The starting design was a 64-residue helical minibinder that had no reliably modelled position on its target, a helix-turn-helix protein from Chitinophaga. All structures and effects on binding described here were computed, and none was measured.

Target: MSNYMEELYIFAFNVTAAQNARGFSEMDLAAIMGVEVSYLNKILNARRQPGFRMIHRIAEALDMPAGELLSTIPPPEELQKFKESLIELHRKNLERKKQQAASKPRNSKTTRKNSTAAK

Starting binder: ESRKERRMRLSFEAFLAFRRELRRRGRPLTPELRRAFLVAARVYLRTGDEEAFRRALEEALRAA

Computed backbone of the complex, before any changes:
């Protein structure tokens, strides 16, 4: 059985390469696709699996076959560097969240207004 | 649908139509045409000027 994370990395790599070859920023591709850039960003960082319809929408925006995005085998060293960059980004994000949680005092509070003006 | 969402949807529909017209003419979607579309789309998303968008795309098609 194939590792779905591997296919996800291959797809994200191929989309990123196709985007770059066309001179598109991530924001530009999202604009052509008609989606929020944050949603596209999660797909390209391998943090969200695209559904079948989204795969086709990306392929349409890039003007290339969806099969090419799914099946083209990237140069192995480039794919490995890409994976490592995404894994490192995810690790840094988790560490930042951990530091935020550890250093978060209770700062905001909801003071319950006394509705004892109830009469 | 918000104004932003409508513009994004119309931009995507315009891209599909642009590509469809190139295919009908037997012309490829060249790097130059992709860039021309993107420039026009960025202006449209910022301004909402549908007529200027349509004119820019027709000009790009004429030059292809």
């Amino acid at each position: 059985m194939s590792n779905y994370m591997e296919e996800l990395y291959i797809f994200a790599f191929n989309v990123t390469a196709a985007q770059n070859a066309r001179g598109f920023s991530e924001m530009d591709l999202a604009a052509i696709m008609g989606v929020e850039v944050s949603y596209l960003n999660k797909i390209l960082n391998a943090r969200r699996q695209p559904g079948f319809r989204m795969i086709h929408r990306i392929a349409e925006a890039l003007d290339m076959p969806a099969g090419e995005l799914l099946s083209t085998i990237p140069p192995p060293e480039e794919l490995q560097k890409f994976k490592e960059s995404l894994i490192e980004l995810h690790r840094k994000n988790l560490e930042r969240k951990k530091q935020q949680a550890a250093s978060k005092p209770r700062n905001s509070k909801t003071t319950r207004k006394n509705s004892t003006a109830a009469k | 649908e918000s104004r932003k969402e409508r513009r994004m949807r119309l931009s995507f529909e315009a891209f599909l139509a642009f590509r469809r017209e190139l295919r009908r003419r037997g012309r490829p979607l060249t790097p130059e045409l992709r860039r021309a579309f993107l420039v026009a789309a960025r202006v449209y998303l910022r301004t909402g000027d549908e007529e200027a968008f349509r004119r820019a795309l027709e000009e790009a098609l004429r030059a292809a």

Each trial edited the binder and was compared with the parent sequence, the best design up to that point.

In trial 1, the Met8Gln variant's predicted binding paralleled that of the parent sequence. The variant did settle onto the target, with Gln8, in the binder's first helix, resting against target Gly34 and Val35 and hydrogen bonding to Glu36. These contacts brought no clear gain, and the edit was not kept.

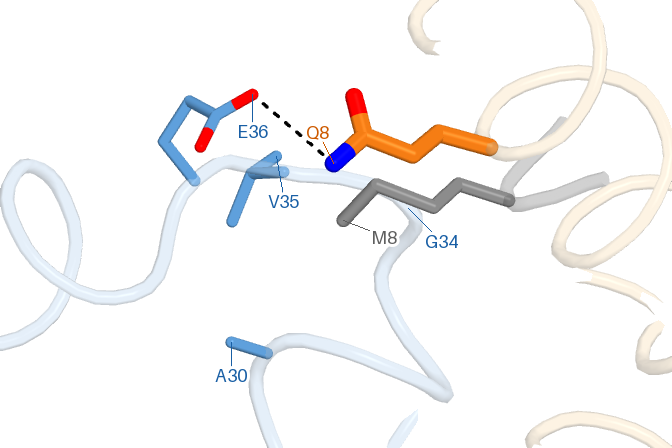
Met8Gln beside target Gly34, Val35 and Glu36, with the old side chain gray, the new one orange and target residues blue. These views use one predicted model apiece and draw its polar contacts as dashes; only those that persist from model to model count as bonds in the text.

In trial 2, predicted binding with Ser11Ala worsened. The edit removed a hydroxyl from the first helix, and with it a possible hydrogen bond. Neither design docked reliably, so no particular contact could be blamed.

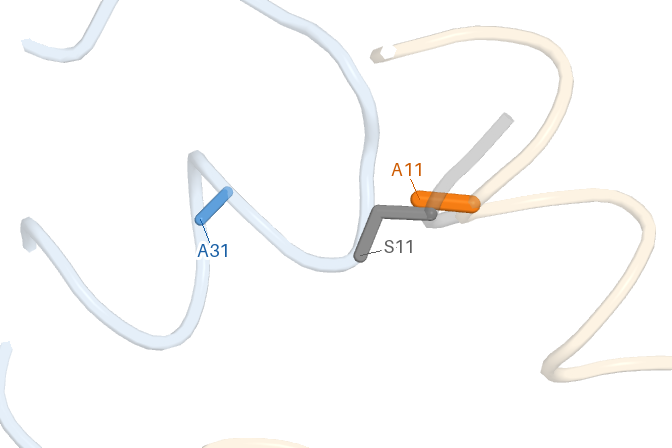
Ser11Ala near target Ala31.

With Phe15Gln in trial 3, binding was expected to decrease. A polar amide replaced an aromatic ring in the first helix, perhaps removing useful hydrophobic surface, but again there was no dependable complex to inspect.

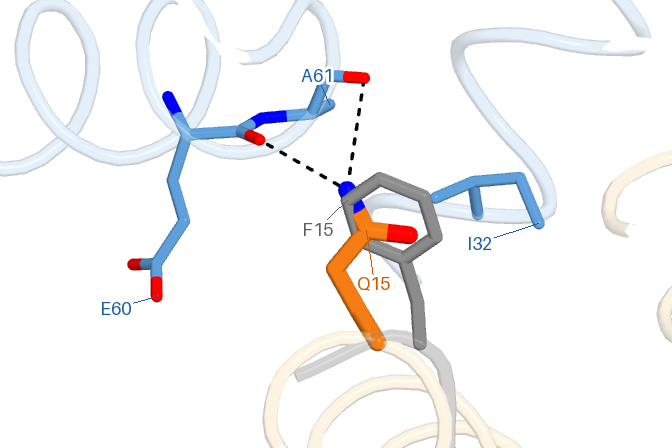
Phe15Gln near target Ile32, Glu60 and Ala61.

Trial 4 checked Phe12Trp/Arg19Lys in silico, and it looked like a large upgrade. The previously unplaced binder now docked through a well-defined interface. Trp12 spread over target Ile32, Met33, Arg57, Glu60 and Ala61, a mix of hydrophobic groups and long side chains suited to a broad ring. Two turns along the first helix, Lys19 formed salt bridges with target Glu60 and Asp63 and a hydrogen bond to the Glu60 backbone. Neither edit could be credited alone, and both entered the parent sequence.

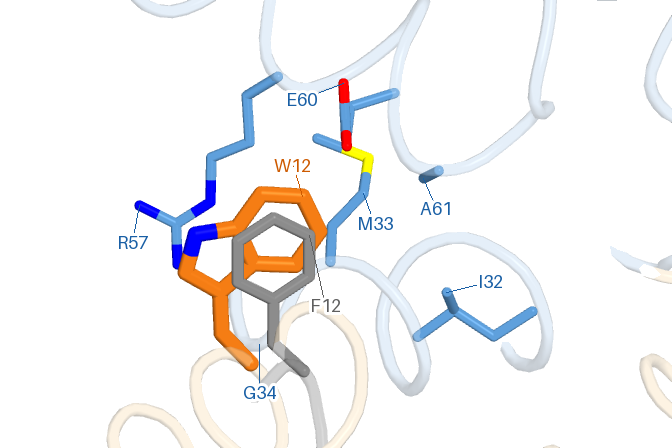
Phe12Trp among target Ile32, Met33, Arg57, Glu60 and Ala61.

Edited by Lys19His in trial 5, the binder was predicted to bind far less strongly, and its placement became uncertain. Histidine is shorter than lysine and mostly uncharged at neutral pH, so it probably could not sustain the salt bridges to target Glu60 and Asp63.

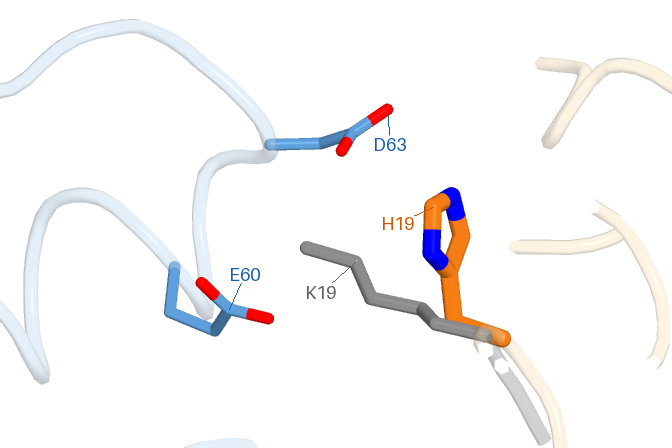
Lys19His, overlaid on the parent's pose, near target Glu60 and Asp63.

Bearing Met8Leu/Lys19Arg in trial 6, the binder bound much more weakly in the model and no longer docked reliably. Met8 had lain along target Gly34, Val35 and Glu36, where branched leucine might fit less easily. Arginine preserved the charge at position 19 but changed its size and hydrogen-bonding geometry. Either edit could have been responsible.

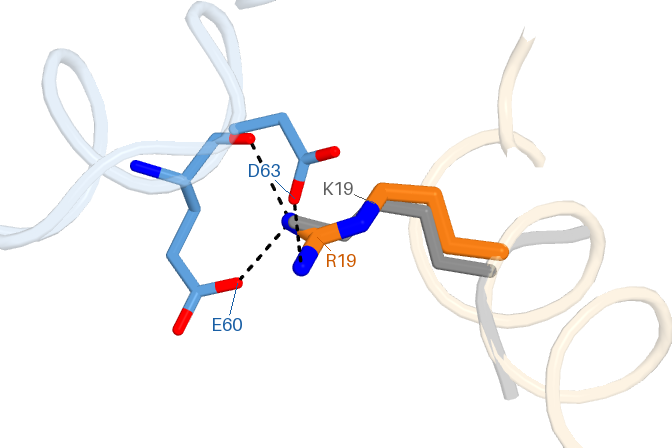
Lys19Arg near target Glu60 and Asp63.

In trial 7, the Ser11Gln/Arg34Glu variant's predicted binding fell far short of the parent's, with no settled position. Ser11 had only grazed target Ala31, and glutamine may have been too large there. Binder Arg34, in the second helix, had leaned on target Arg22 and Phe24. Glutamate might have relieved the like-charge repulsion with Arg22, but any such benefit was not evident in this pair.

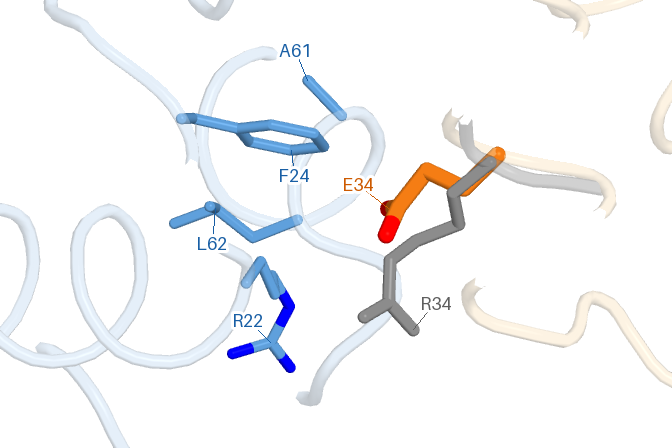
Arg34Glu, overlaid on the parent's pose, near target Arg22 and Phe24.

In trial 8, computed binding with Leu38Ile improved. Like the leucine before it, this second-helix isoleucine nestled against target Phe24, Asp28 and Ile32. The unchanged partners did not explain the gain, although branching nearer the backbone may have suited this largely hydrophobic patch. Ile38 joined the parent sequence.

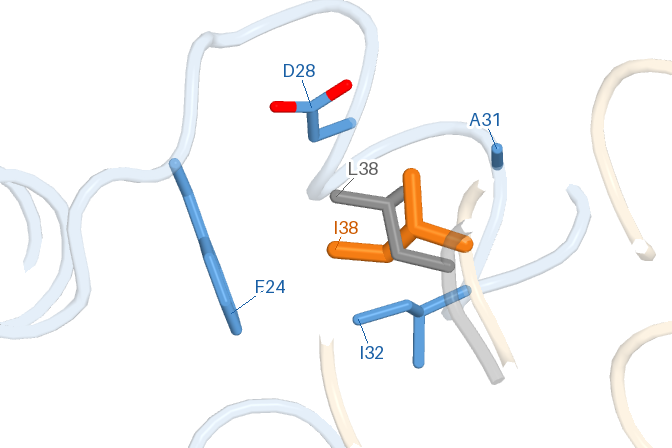
Leu38Ile against target Phe24, Asp28 and Ile32.

With Ala41Gln/Arg42Lys in trial 9, binding was expected to decrease sharply. In the second helix, Gln41 turned a glancing contact with target Ala31 into closer packing and a hydrogen bond to its backbone. Lys42 kept arginine's salt bridge to target Asp28 but gave up its packing with Met27 and Ala31. Elsewhere, binder Ser11 lost a hydrogen bond to the Ala31 backbone, Leu45 left Ala31, and Met8 left target Val35. The new bond apparently could not repay these wider losses.

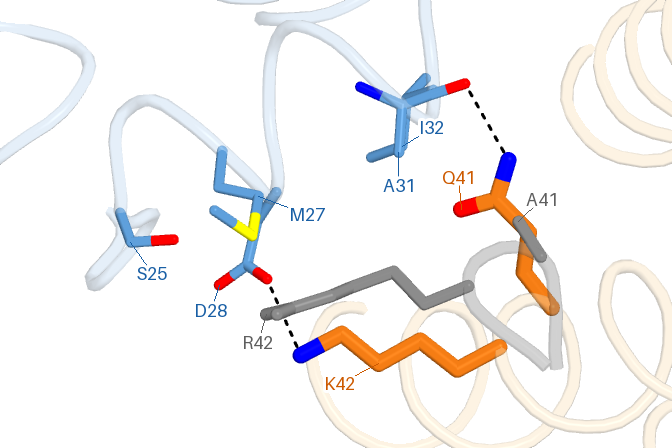
Ala41Gln/Arg42Lys near target Met27, Asp28 and Ala31.

Trial 10 checked Leu16Phe/Ile38Val, which looked like a large downgrade in silico and left the docking unresolved. Leu16, in the first helix, had rested on target Glu60, where a rigid ring might crowd the interface. Valine, one carbon smaller than isoleucine, might underfill the patch at target Phe24 and Ile32. The two effects could not be separated.

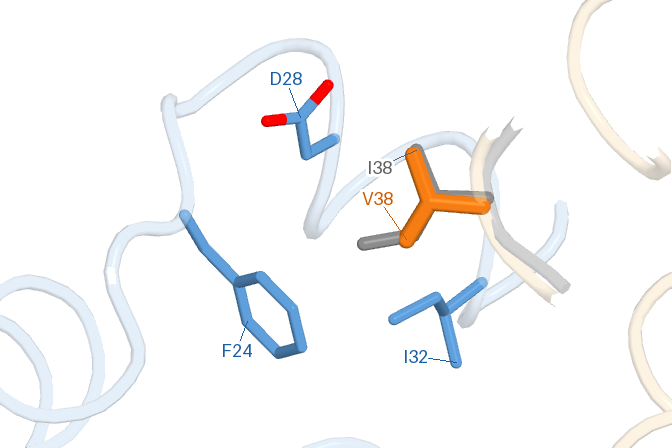
Ile38Val near target Phe24, Asp28 and Ile32.

Edited again by Lys19His in trial 11, now with Ile38 present, the binder was predicted to bind far less strongly. A stable placement vanished as before, reinforcing the inference that target Glu60 and Asp63 needed a long, positively charged partner.

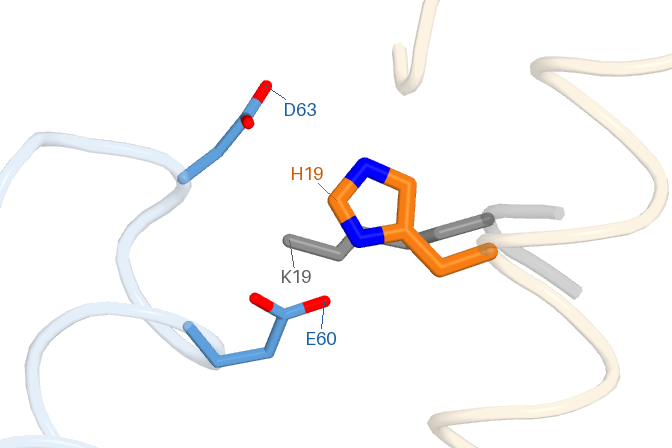
Lys19His beside target Glu60 and Asp63.

Bearing Lys4Gln/Met8Phe in trial 12, the binder bound less strongly in the model. Near the start of the first helix, Lys4 had formed a salt bridge with target Glu36, which neutral Gln4 merely brushed. Phe8 kept methionine's contacts with target Gly34 and Val35 and also reached Glu36. The lost charge pair was a plausible cause, though it was not tested alone.

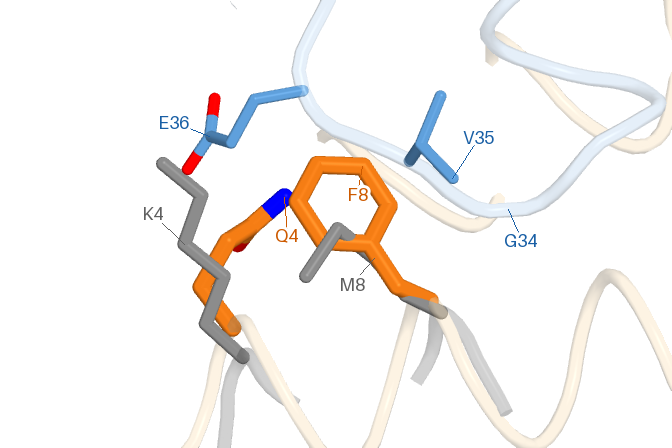
Lys4Gln/Met8Phe near target Gly34, Val35 and Glu36.

In trial 13, the Arg34Phe/Arg42Leu variant greatly underperformed the parent sequence in predicted binding and found no convincing position. Hydrophobic residues replaced both arginines, one of which had lain against target Arg22 and Phe24. Leu42 could not reproduce the other's salt bridge to target Asp28, which may have contributed.

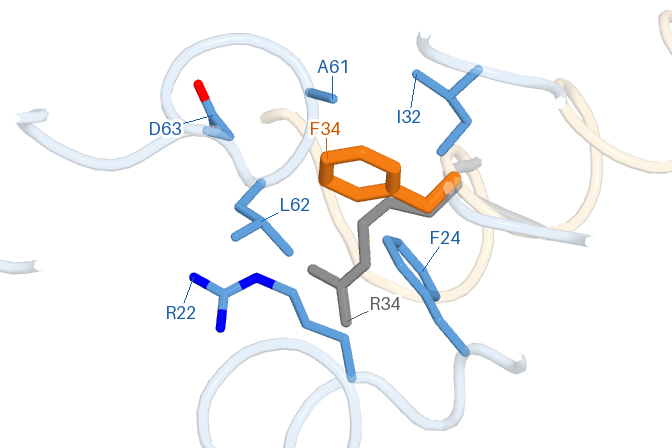
Arg34Phe, overlaid on the parent's pose, near target Arg22 and Phe24.

In trial 14, computed binding with Phe15Ile/Leu29Tyr worsened greatly, and the complex became poorly defined. Phe15 had covered target Ile32 and Ala61, a nonpolar surface that smaller isoleucine might fill less well. Leu29, in a binder loop, had touched target Asp63, where tyrosine added bulk. Their separate costs remained unknown.

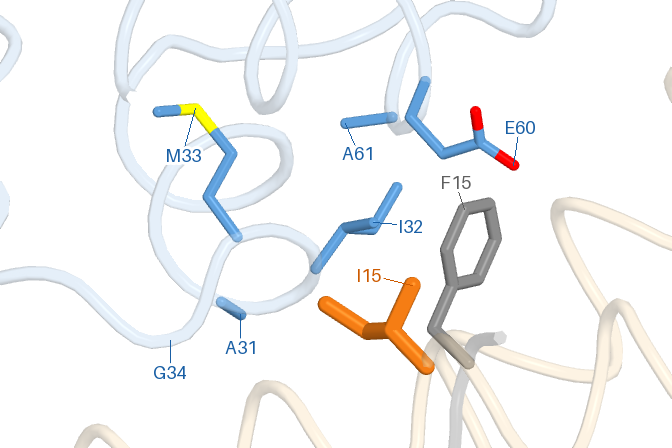
Phe15Ile, overlaid on the parent's pose, near target Ile32 and Ala61.

With Met8Gln/Trp12Tyr in trial 15, binding was expected to increase. Gln8 preserved the packing with target Gly34 and Val35 and added a hydrogen bond to Glu36. The smaller Tyr12 stayed against target Met33, Arg57 and Glu60 but withdrew from Ile32 and Ala61, while binder Lys19 ceased to pack against Glu60 yet kept its polar bonds. A better polar match may have outweighed the lost packing. Met8Gln alone had made little difference in the starting design, but that different background left the credit undecided. Both edits were kept.

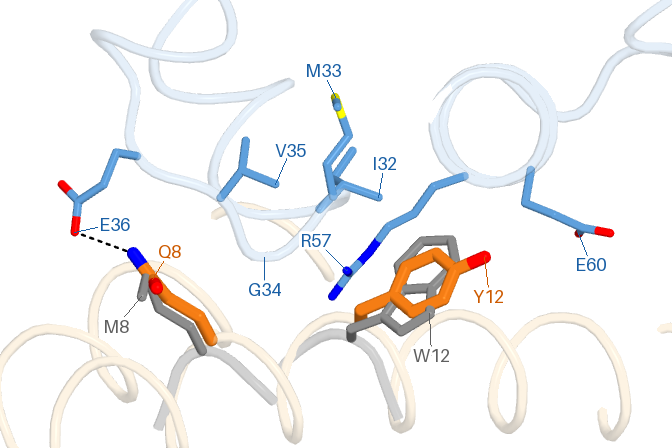
Met8Gln/Trp12Tyr near target Met33, Gly34, Val35, Glu36, Arg57 and Glu60.

Trial 16 checked Phe15Leu/Lys19Val in silico, and it looked like a large downgrade, with no trustworthy docking. Leucine offered target Ile32 and Ala61 less surface than phenylalanine, and short, uncharged valine could not form salt bridges with Glu60 and Asp63. The result agreed with earlier losses at both positions without apportioning the blame.

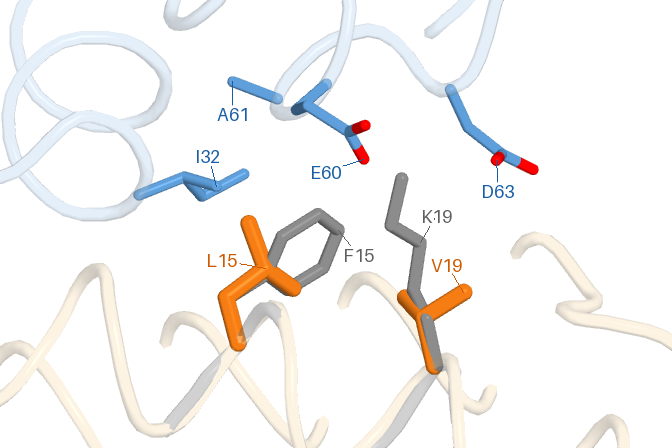
Phe15Leu/Lys19Val, overlaid on the parent's pose, near target Ile32, Glu60, Ala61 and Asp63.

The best design was that of trial 15, differing from the start by Met8Gln/Phe12Tyr/Arg19Lys/Leu38Ile. It had a confidently modelled interface and far better predicted binding than the starting design.

Final binder: ESRKERRQRLSYEAFLAFKRELRRRGRPLTPELRRAFIVAARVYLRTGDEEAFRRALEEALRAA

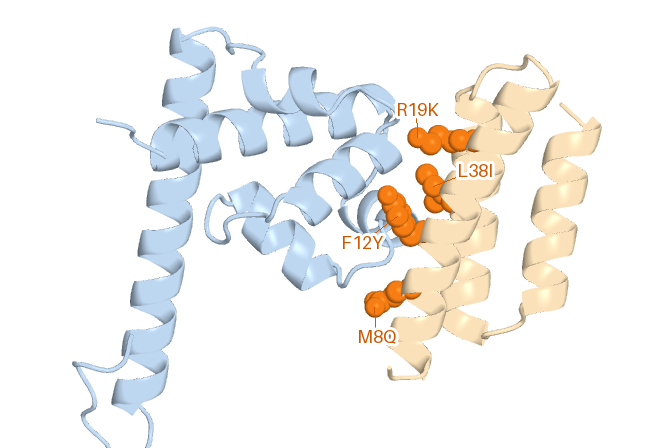
The final complex, with the target pale blue, the binder pale orange and side chains that differ from the start as orange spheres.

For this target, the predictions favored a hydrophobic center bordered by charge pairs. At the center, binder Phe15, Phe37 and Ile38 gathered around target Ile32, with isoleucine preferred to leucine at position 38. An aromatic ring at position 12, tyrosine in the best design, lay across target Met33, Arg57 and Glu60. At the border, the best-supported choice was binder Lys19, facing target Glu60 and Asp63. Binder Arg35 and Arg42 paired with target Asp28, and Lys4 and Gln8 with Glu36, while the small Ser11 hydrogen bonded to the backbone of target Ala31.

The predictions argued against replacing Lys19, Phe15 or Ser11. More tentatively, because the evidence came only from paired edits, they disfavored removing the charge of Lys4, replacing binder Arg34 or Arg42, shrinking Ile38, and adding bulk at positions 16, 29 or 41.